Q: The target is a DUF3876 domain-containing protein from Alistipes, possibly just one domain of it: MEKRHKGAIAGMCDSLVQIACAIRAEYLREAASDRELLCGEWVRPDGKVFLRVRKEGDRYLLDECWGNAVNSRLQTFSFRLLRDEAGNLYTETQERAVAYDRDRDMLRADGLGDFTRKTDGHDTK

The starting design is a 64-residue minibinder: MTFEELRKIIEKMTRENPGKTSGEFMDMVYDLLEDLPLSEEEFNELMRFARDFFAAYKEEKRRQ

Predicted starting complex, target first:
């Protein structure tokens, strides 16, 4: 009588804890993925600057890479890429807003314009 | 044009463009430098100077 009820109640509570832990783990994974999705290189049509989002340890960085390979001039500036509680992305030092347009797969960096994801295509020129 | 002259030009550009973001300003500096006969070291040094000077100037003005 009581043993069966106590066992069923204890099993239900154990299951609820496991469900809550799974929900929390999924939430934390989704919250971290916003910047992970953006890792890679992003190009602007005029070729003056490209962006690189990369993970370094527990931090994400945005590299602003100015120049081109033609004359060996390439200057890179790196900033931490941060995320606020609302999910807005920005760089730490300049507080440059960074927005991802999922429908177009484009990265908008305030003041720099719109960037498209660099593909591993064979196209040159 | 000498390296020192280019630094002074960049300083003037900073004071004349306080409403620009860092990215917009660096785009202007790149346009200034891209066609000049600069060595790799000179280009990199001027780009770094421009970023650092612009950031410092805007922080100083914000505090005033």

What does the site look like?

A: The target's strands present aromatic side chains, Trp66, Phe77 and Phe79, while its loops carry positive charges, including Arg44, Lys48 and Arg73. The binder faces this surface with helices 2 and 3. Every structure and every change in binding here is a prediction, not a measurement.

Q: In the first round, is M26Y with R51V bad news for binding?

A: Yes, predicted binding suffers. In the parent sequence, meaning the best design so far, Met26 on helix 2 lies against target Trp66 and Phe77, and Arg51 on helix 3 also meets Phe77. The variant cannot be placed reliably, and the two mutations' effects cannot be separated.

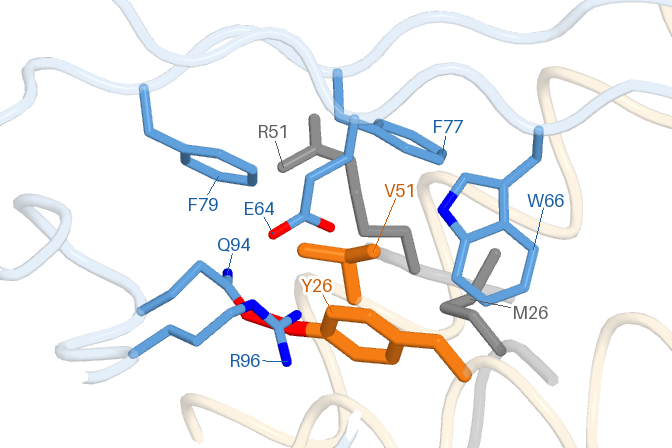
M26Y and R51V near target Trp66, Phe77 and Phe79, with old side chains gray, new ones orange and target residues blue. Each close-up shows one of several predicted models, with close polar atoms joined by dashes; the text counts only contacts that most of the models share.

Q: Does M26V alone undermine what the parent sequence does well?

A: Yes, it undermines predicted binding, leaving no dependable pose. Valine is hydrophobic too, but short and branched, so it probably lacks methionine's reach toward target Trp66 and Phe77.

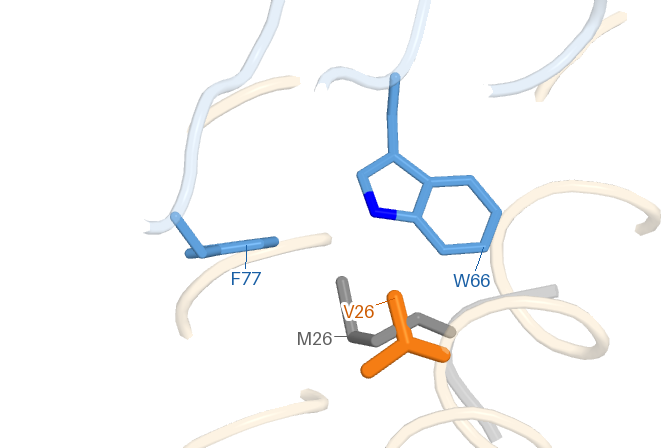
M26V beside target Trp66 and Phe77.

Q: Summarise the binding consequence of E34K, L38G and N44I.

A: Reduced binding is predicted. Binder Glu34 and Leu38 originally hydrogen-bond to target Arg73 through their backbones, and Asn44 rests on target Gln75. The new arrangement is uncertain. Glycine might loosen the loop between the helices, but any of the three could be responsible.

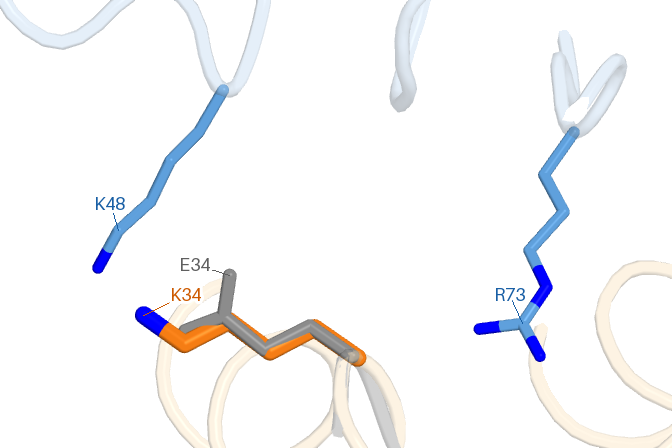
E34K near target Lys48 and Arg73, with the variant laid onto the earlier pose.

Q: Are E24H, E40D and F43M bad news?

A: Yes, binding is expected to suffer. The parent sequence sets Glu24 against target Gly111, Glu40 against Ser72 and Phe43 against Arg73. Losing the ring beside that arginine may matter, though there is no trustworthy pose to check.

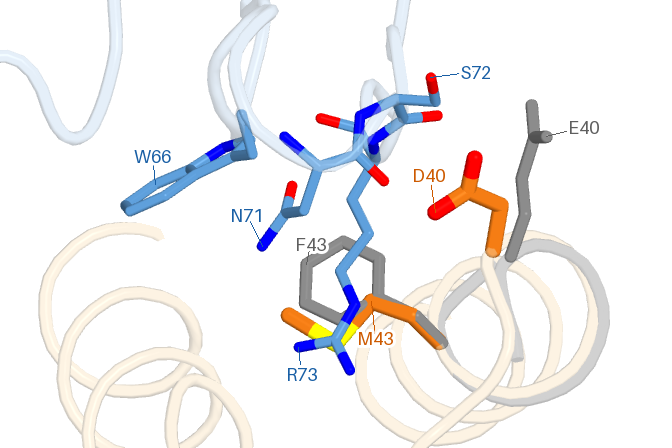
F43M and E40D near target Trp66, Ser72 and Arg73, overlaid on the earlier pose.

Q: Does N44R undermine the parent sequence?

A: No, it builds on it, with better predicted binding. Binder Asn44 reaches only target Gln75, whereas arginine lies along both Leu74 and Gln75. The longer side chain plausibly helps by covering more of that strand. N44R is carried forward.

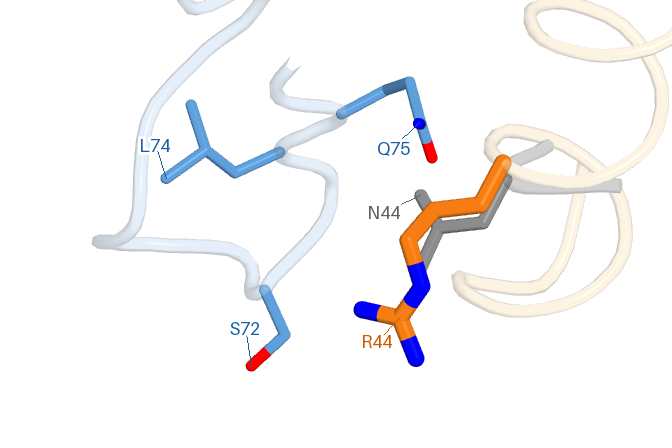
N44R beside target Ser72, Leu74 and Gln75.

Q: What is the consequence of E40D by itself?

A: Essentially unaltered binding is predicted. Both acids hydrogen-bond to target Ser72 from the start of helix 3, and aspartate also leans on target Arg73. The shorter acid seems to do the same job, and the parent sequence keeps Glu40.

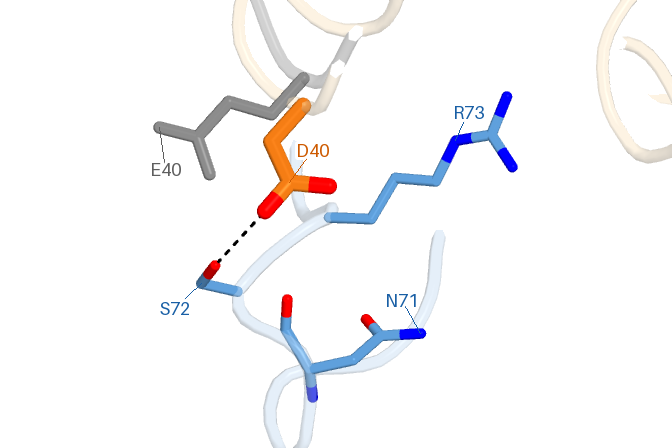
E40D beside target Asn71, Ser72 and Arg73.

Q: Real talk, is S22W with E40N bad news?

A: Yes, computed binding suffers. Binder Ser22 hydrogen-bonds to target Gln94; tryptophan instead sits against Gly111, with a bond between their backbones. Binder Asn40 loses the hydrogen bond to target Ser72 and only grazes that loop. Binder Met26 also comes off target Phe77, and Asp27 off Trp66, suggesting a disturbance to the central packing.

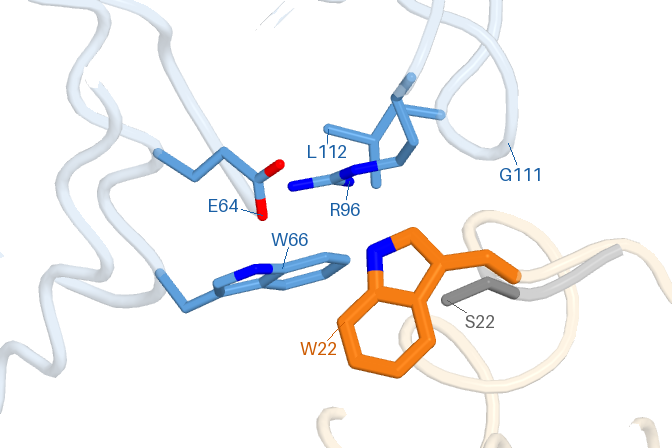
S22W near target Arg96, Gly111 and Leu112, with the old binder laid onto the new pose.

Q: Do T21F, E24P and L38K undermine the parent sequence?

A: Yes, predicted binding falls sharply, with no clear docking. Binder Thr21 and Leu38 only brush the target beforehand, but Glu24 forms a backbone-to-backbone hydrogen bond with target Gly111. Proline has no amide hydrogen to donate, making it a plausible but unproven cause.

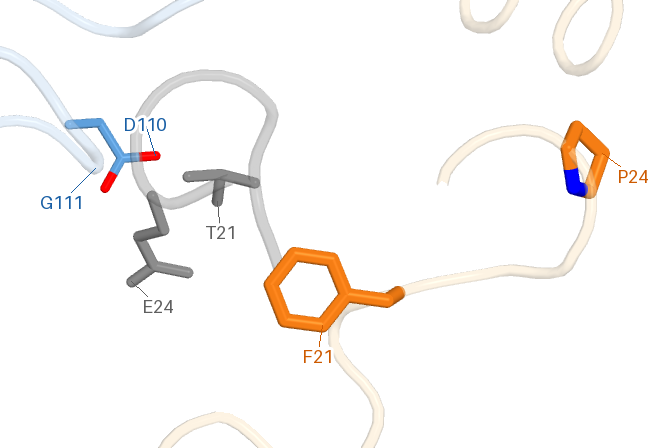
T21F and E24P near target Asp110 and Gly111, overlaid on the earlier pose.

Q: Summarise the effect of G23S with R51A.

A: Greatly reduced binding is predicted, and the placement is unresolved. Binder Gly23 lies just within reach of target Trp66, Arg96, Gly111 and Leu112, where a side chain may not fit. Alanine probably also gives up binder Arg51's contact with target Phe77.

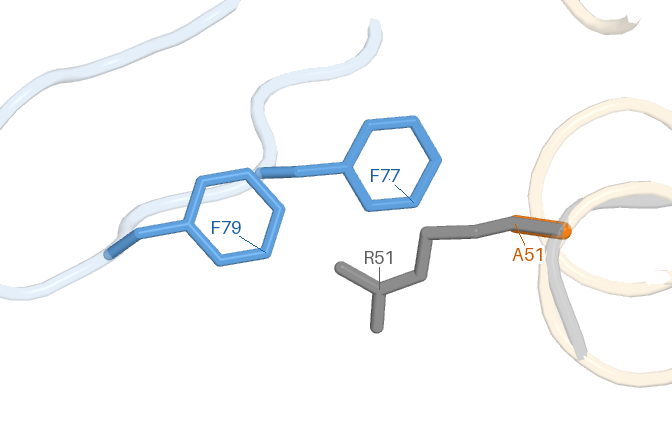
R51A near target Phe77 and Phe79, overlaid on the earlier pose.

Q: Are L33Y, L38Y and R51K bad news?

A: Yes, modelled binding suffers badly. In the parent sequence, Leu33's backbone bonds to target Arg73, Leu38 skims the same residue, and Arg51 meets target Phe77. Two tyrosines might distort the turn between the helices, but no reliable complex emerges to show it.

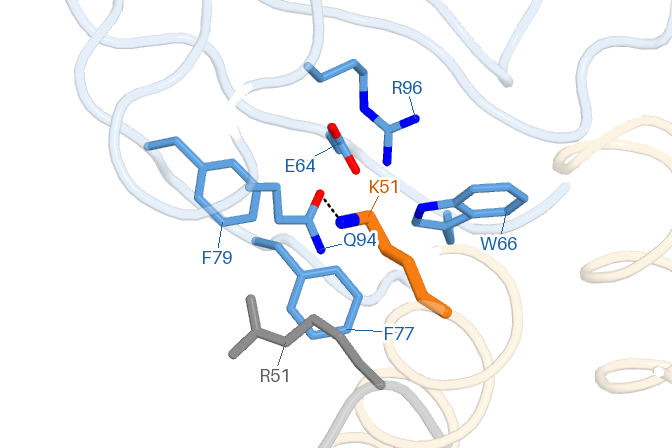
R51K near target Glu64, Phe77, Phe79 and Arg96.

Q: Does G23F with Y30N undermine the parent sequence?

A: Yes, predicted binding is far weaker, and the pose is uncertain. Phenylalanine may crowd the close approach at binder position 23, while asparagine is unlikely to replace Tyr30's broad contact with target Lys48, Trp66 and Gly67.

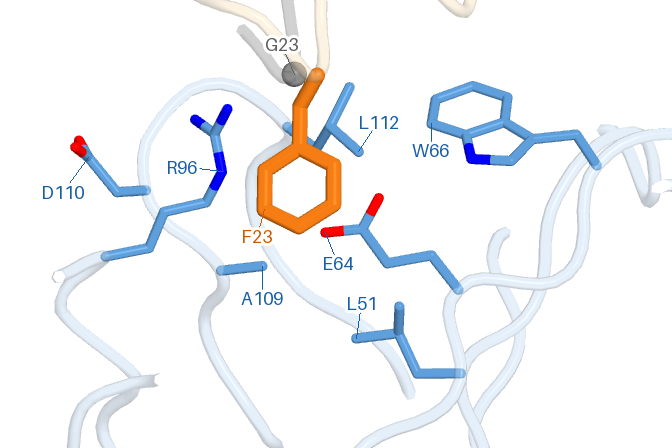
G23F among target Trp66, Arg96, Asp110 and Leu112.

Q: What is the consequence of E40D with F43W?

A: Enhanced binding is predicted. Binder Asp40 trades the hydrogen bond to target Ser72 for a salt bridge with Arg73. Binder Trp43 keeps phenylalanine's contact with Arg73 and extends to target Leu74. Elsewhere, binder Arg44 gains a backbone hydrogen bond to target Gln75 and Arg51 a salt bridge to Glu64, while some contacts go, including binder Ser22's bond to Gln94. Since E40D alone is neutral, the larger ring probably drives the gain, perhaps with aspartate's help. Both mutations are kept.

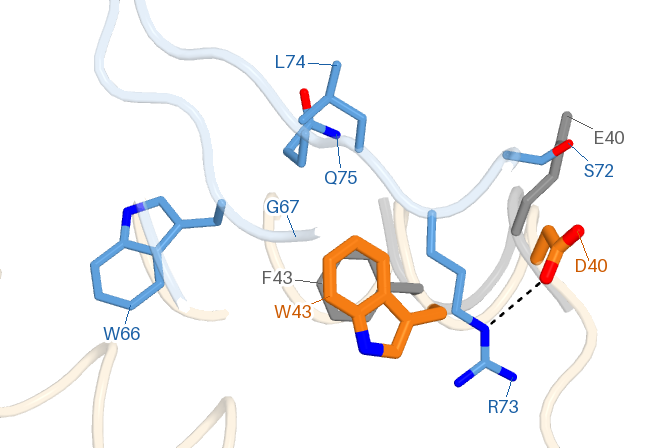
F43W and E40D beside target Trp66, Ser72, Arg73 and Leu74.

Q: Is M26Y with W43S bad news?

A: Yes, expected binding suffers heavily, with no convincing pose. Serine removes the ring lying on target Arg73 and Leu74, and tyrosine may fit target Trp66 and Phe77 less easily than flexible methionine does.

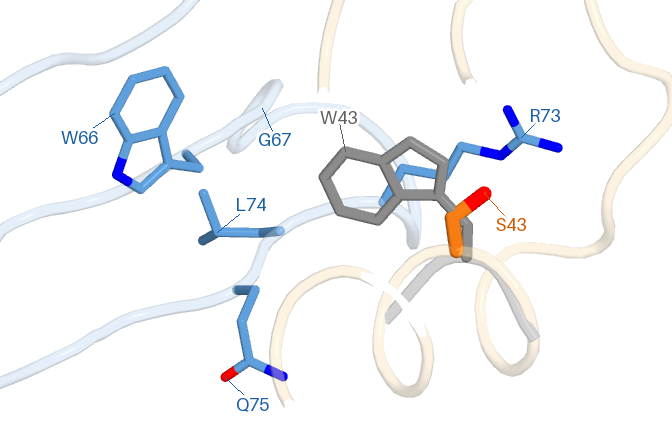
W43S near target Trp66, Arg73 and Leu74, overlaid on the earlier pose.

Q: Do T21N, D27E and R51F undermine the parent sequence?

A: No, they build on it, and predicted binding rises. Binder Glu27 keeps aspartate's salt bridge to target Arg44 and adds one to target Lys48, though it remains near the like-charged Asp46. Binder Phe51 still covers target Phe77 and Phe79, losing the Glu64 salt bridge but also a likely repulsion from target Arg96. Binder Asn21 loses threonine's hydrogen bond to target Gly111, while binder Arg48 gains one to the backbone of target Thr76. All three mutations carry forward, with no way to assign individual credit.

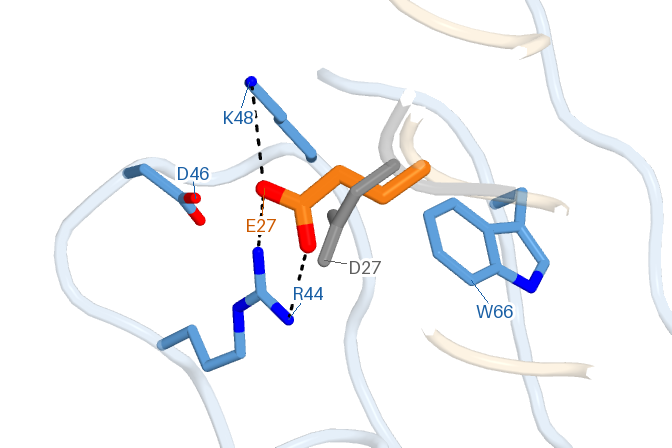
D27E beside target Arg44, Asp46, Lys48 and Trp66.

Q: Summarise the consequence of Y30F, R44K and F51G.

A: Greatly reduced binding is predicted, in a different pose. Binder Tyr30 lies on target Lys48 and Trp66, but Phe30 ends up at target Cys13 and Val17. Binder position 44 leaves target Leu74 and Gln75 without finding a steady partner, and position 51 leaves the two phenylalanines to graze target Ile19. Weakening several anchors together may be what displaces the binder.

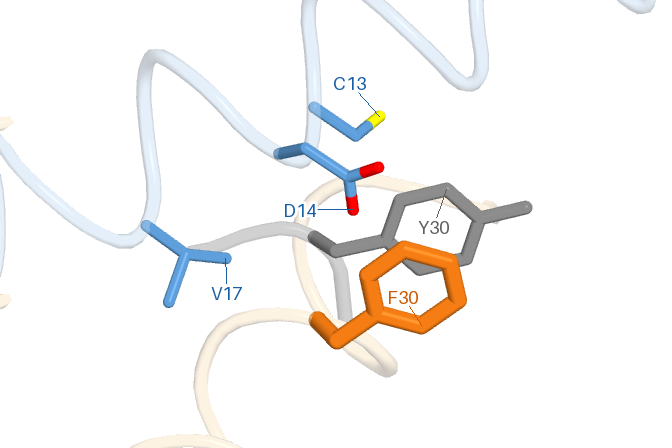
Y30F near target Cys13, Asp14 and Val17, with the old binder laid onto the new pose.

Q: Is R48M bad news?

A: Yes, predicted binding suffers. On helix 3, methionine keeps arginine's contact with target Phe77 but loses the hydrogen bond to Thr76's backbone. Binder Arg44 also lets go of target Leu74 and Gln75, so the cost may be spread along that strand.

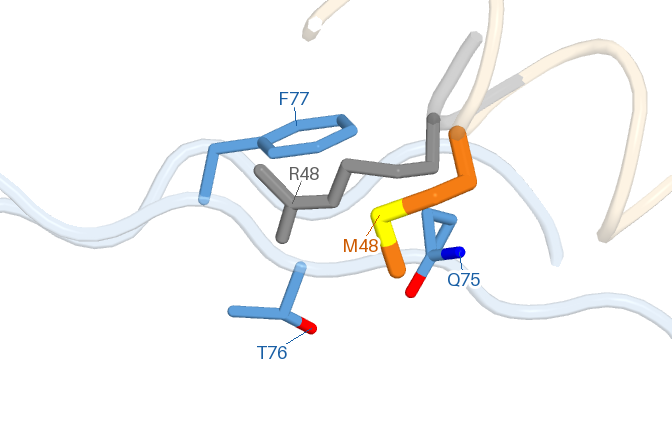
R48M beside target Gln75, Thr76 and Phe77.

Q: Does F51V undermine the parent sequence?

A: No, its predicted binding keeps pace. Valine retains target Phe77 but misses Phe79. Binder Asp40 gains a hydrogen bond to target Ser72, and Arg48 loses its bond to target Thr76. A smaller hydrophobic residue apparently suffices in this setting, though Phe51 stays.

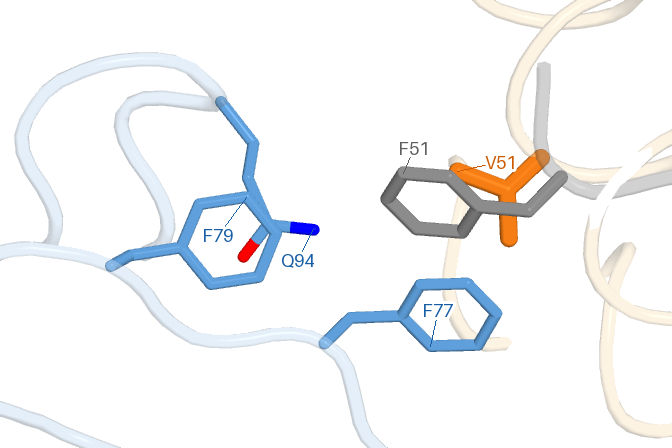
F51V near target Phe77, Phe79 and Gln94.

Q: What is the consequence of R48K?

A: Enhanced binding is predicted, and the mutation is kept. Lysine gives up the bond to target Thr76 and only skims Gln75 and Phe77. Binder Asn21 gains a hydrogen bond to target Asp110's backbone, while binder Glu27 loses its packing against target Lys48. These contacts do not readily explain the gain.

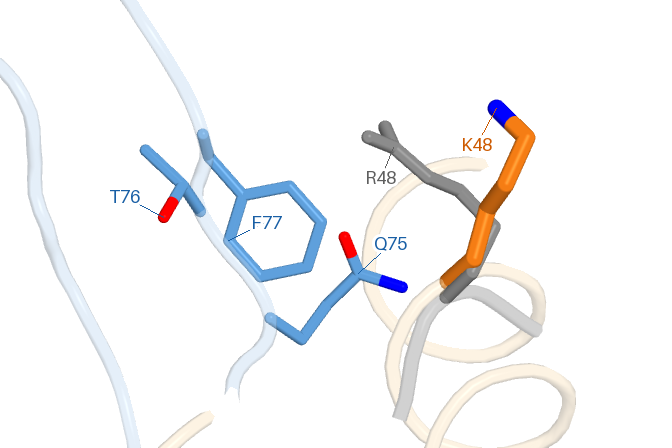
R48K beside target Gln75, Thr76 and Phe77.

Q: Which design comes out best overall?

A: The one carrying T21N, D27E, E40D, F43W, N44R, R48K and R51F, which has a confidently modelled interface and far better predicted binding than the start: MTFEELRKIIEKMTRENPGKNSGEFMEMVYDLLEDLPLSDEEWRELMKFAFDFFAAYKEEKRRQ

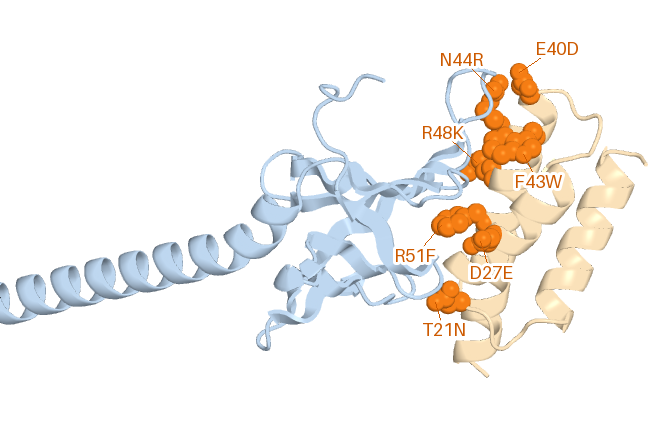
The final complex, with the target pale blue, the binder pale orange and side chains that differ from the start as orange spheres.

Q: So what does this target want from a binder?

A: The predictions favor hydrophobic cover for its strands, bordered by acids for its positive loops. In the best design, binder Met26, Tyr30, Trp43 and Met47 gather around target Trp66, with Trp43 also spanning Arg73 to Gln75. Binder position 51 takes phenylalanine or valine against target Phe77.

Among the acids, binder Glu27 pairs with target Arg44 and Lys48, Asp31 with target Lys48, and Asp40 with target Arg73. On the binder's helix 3, arginine is favored over asparagine at 44, and lysine over arginine or methionine at 48. Small polar residues at binder positions 21 and 22 supply hydrogen bonds to target Asp110, Gln94 and Arg96.

The predictions disfavor valine at binder position 26. More tentatively, because these mutations come in groups, they also argue against tyrosine at 26, replacing Gly23 or Tyr30, proline at 24, altering Leu38, removing the ring at 43, and trimming 51 to alanine or glycine.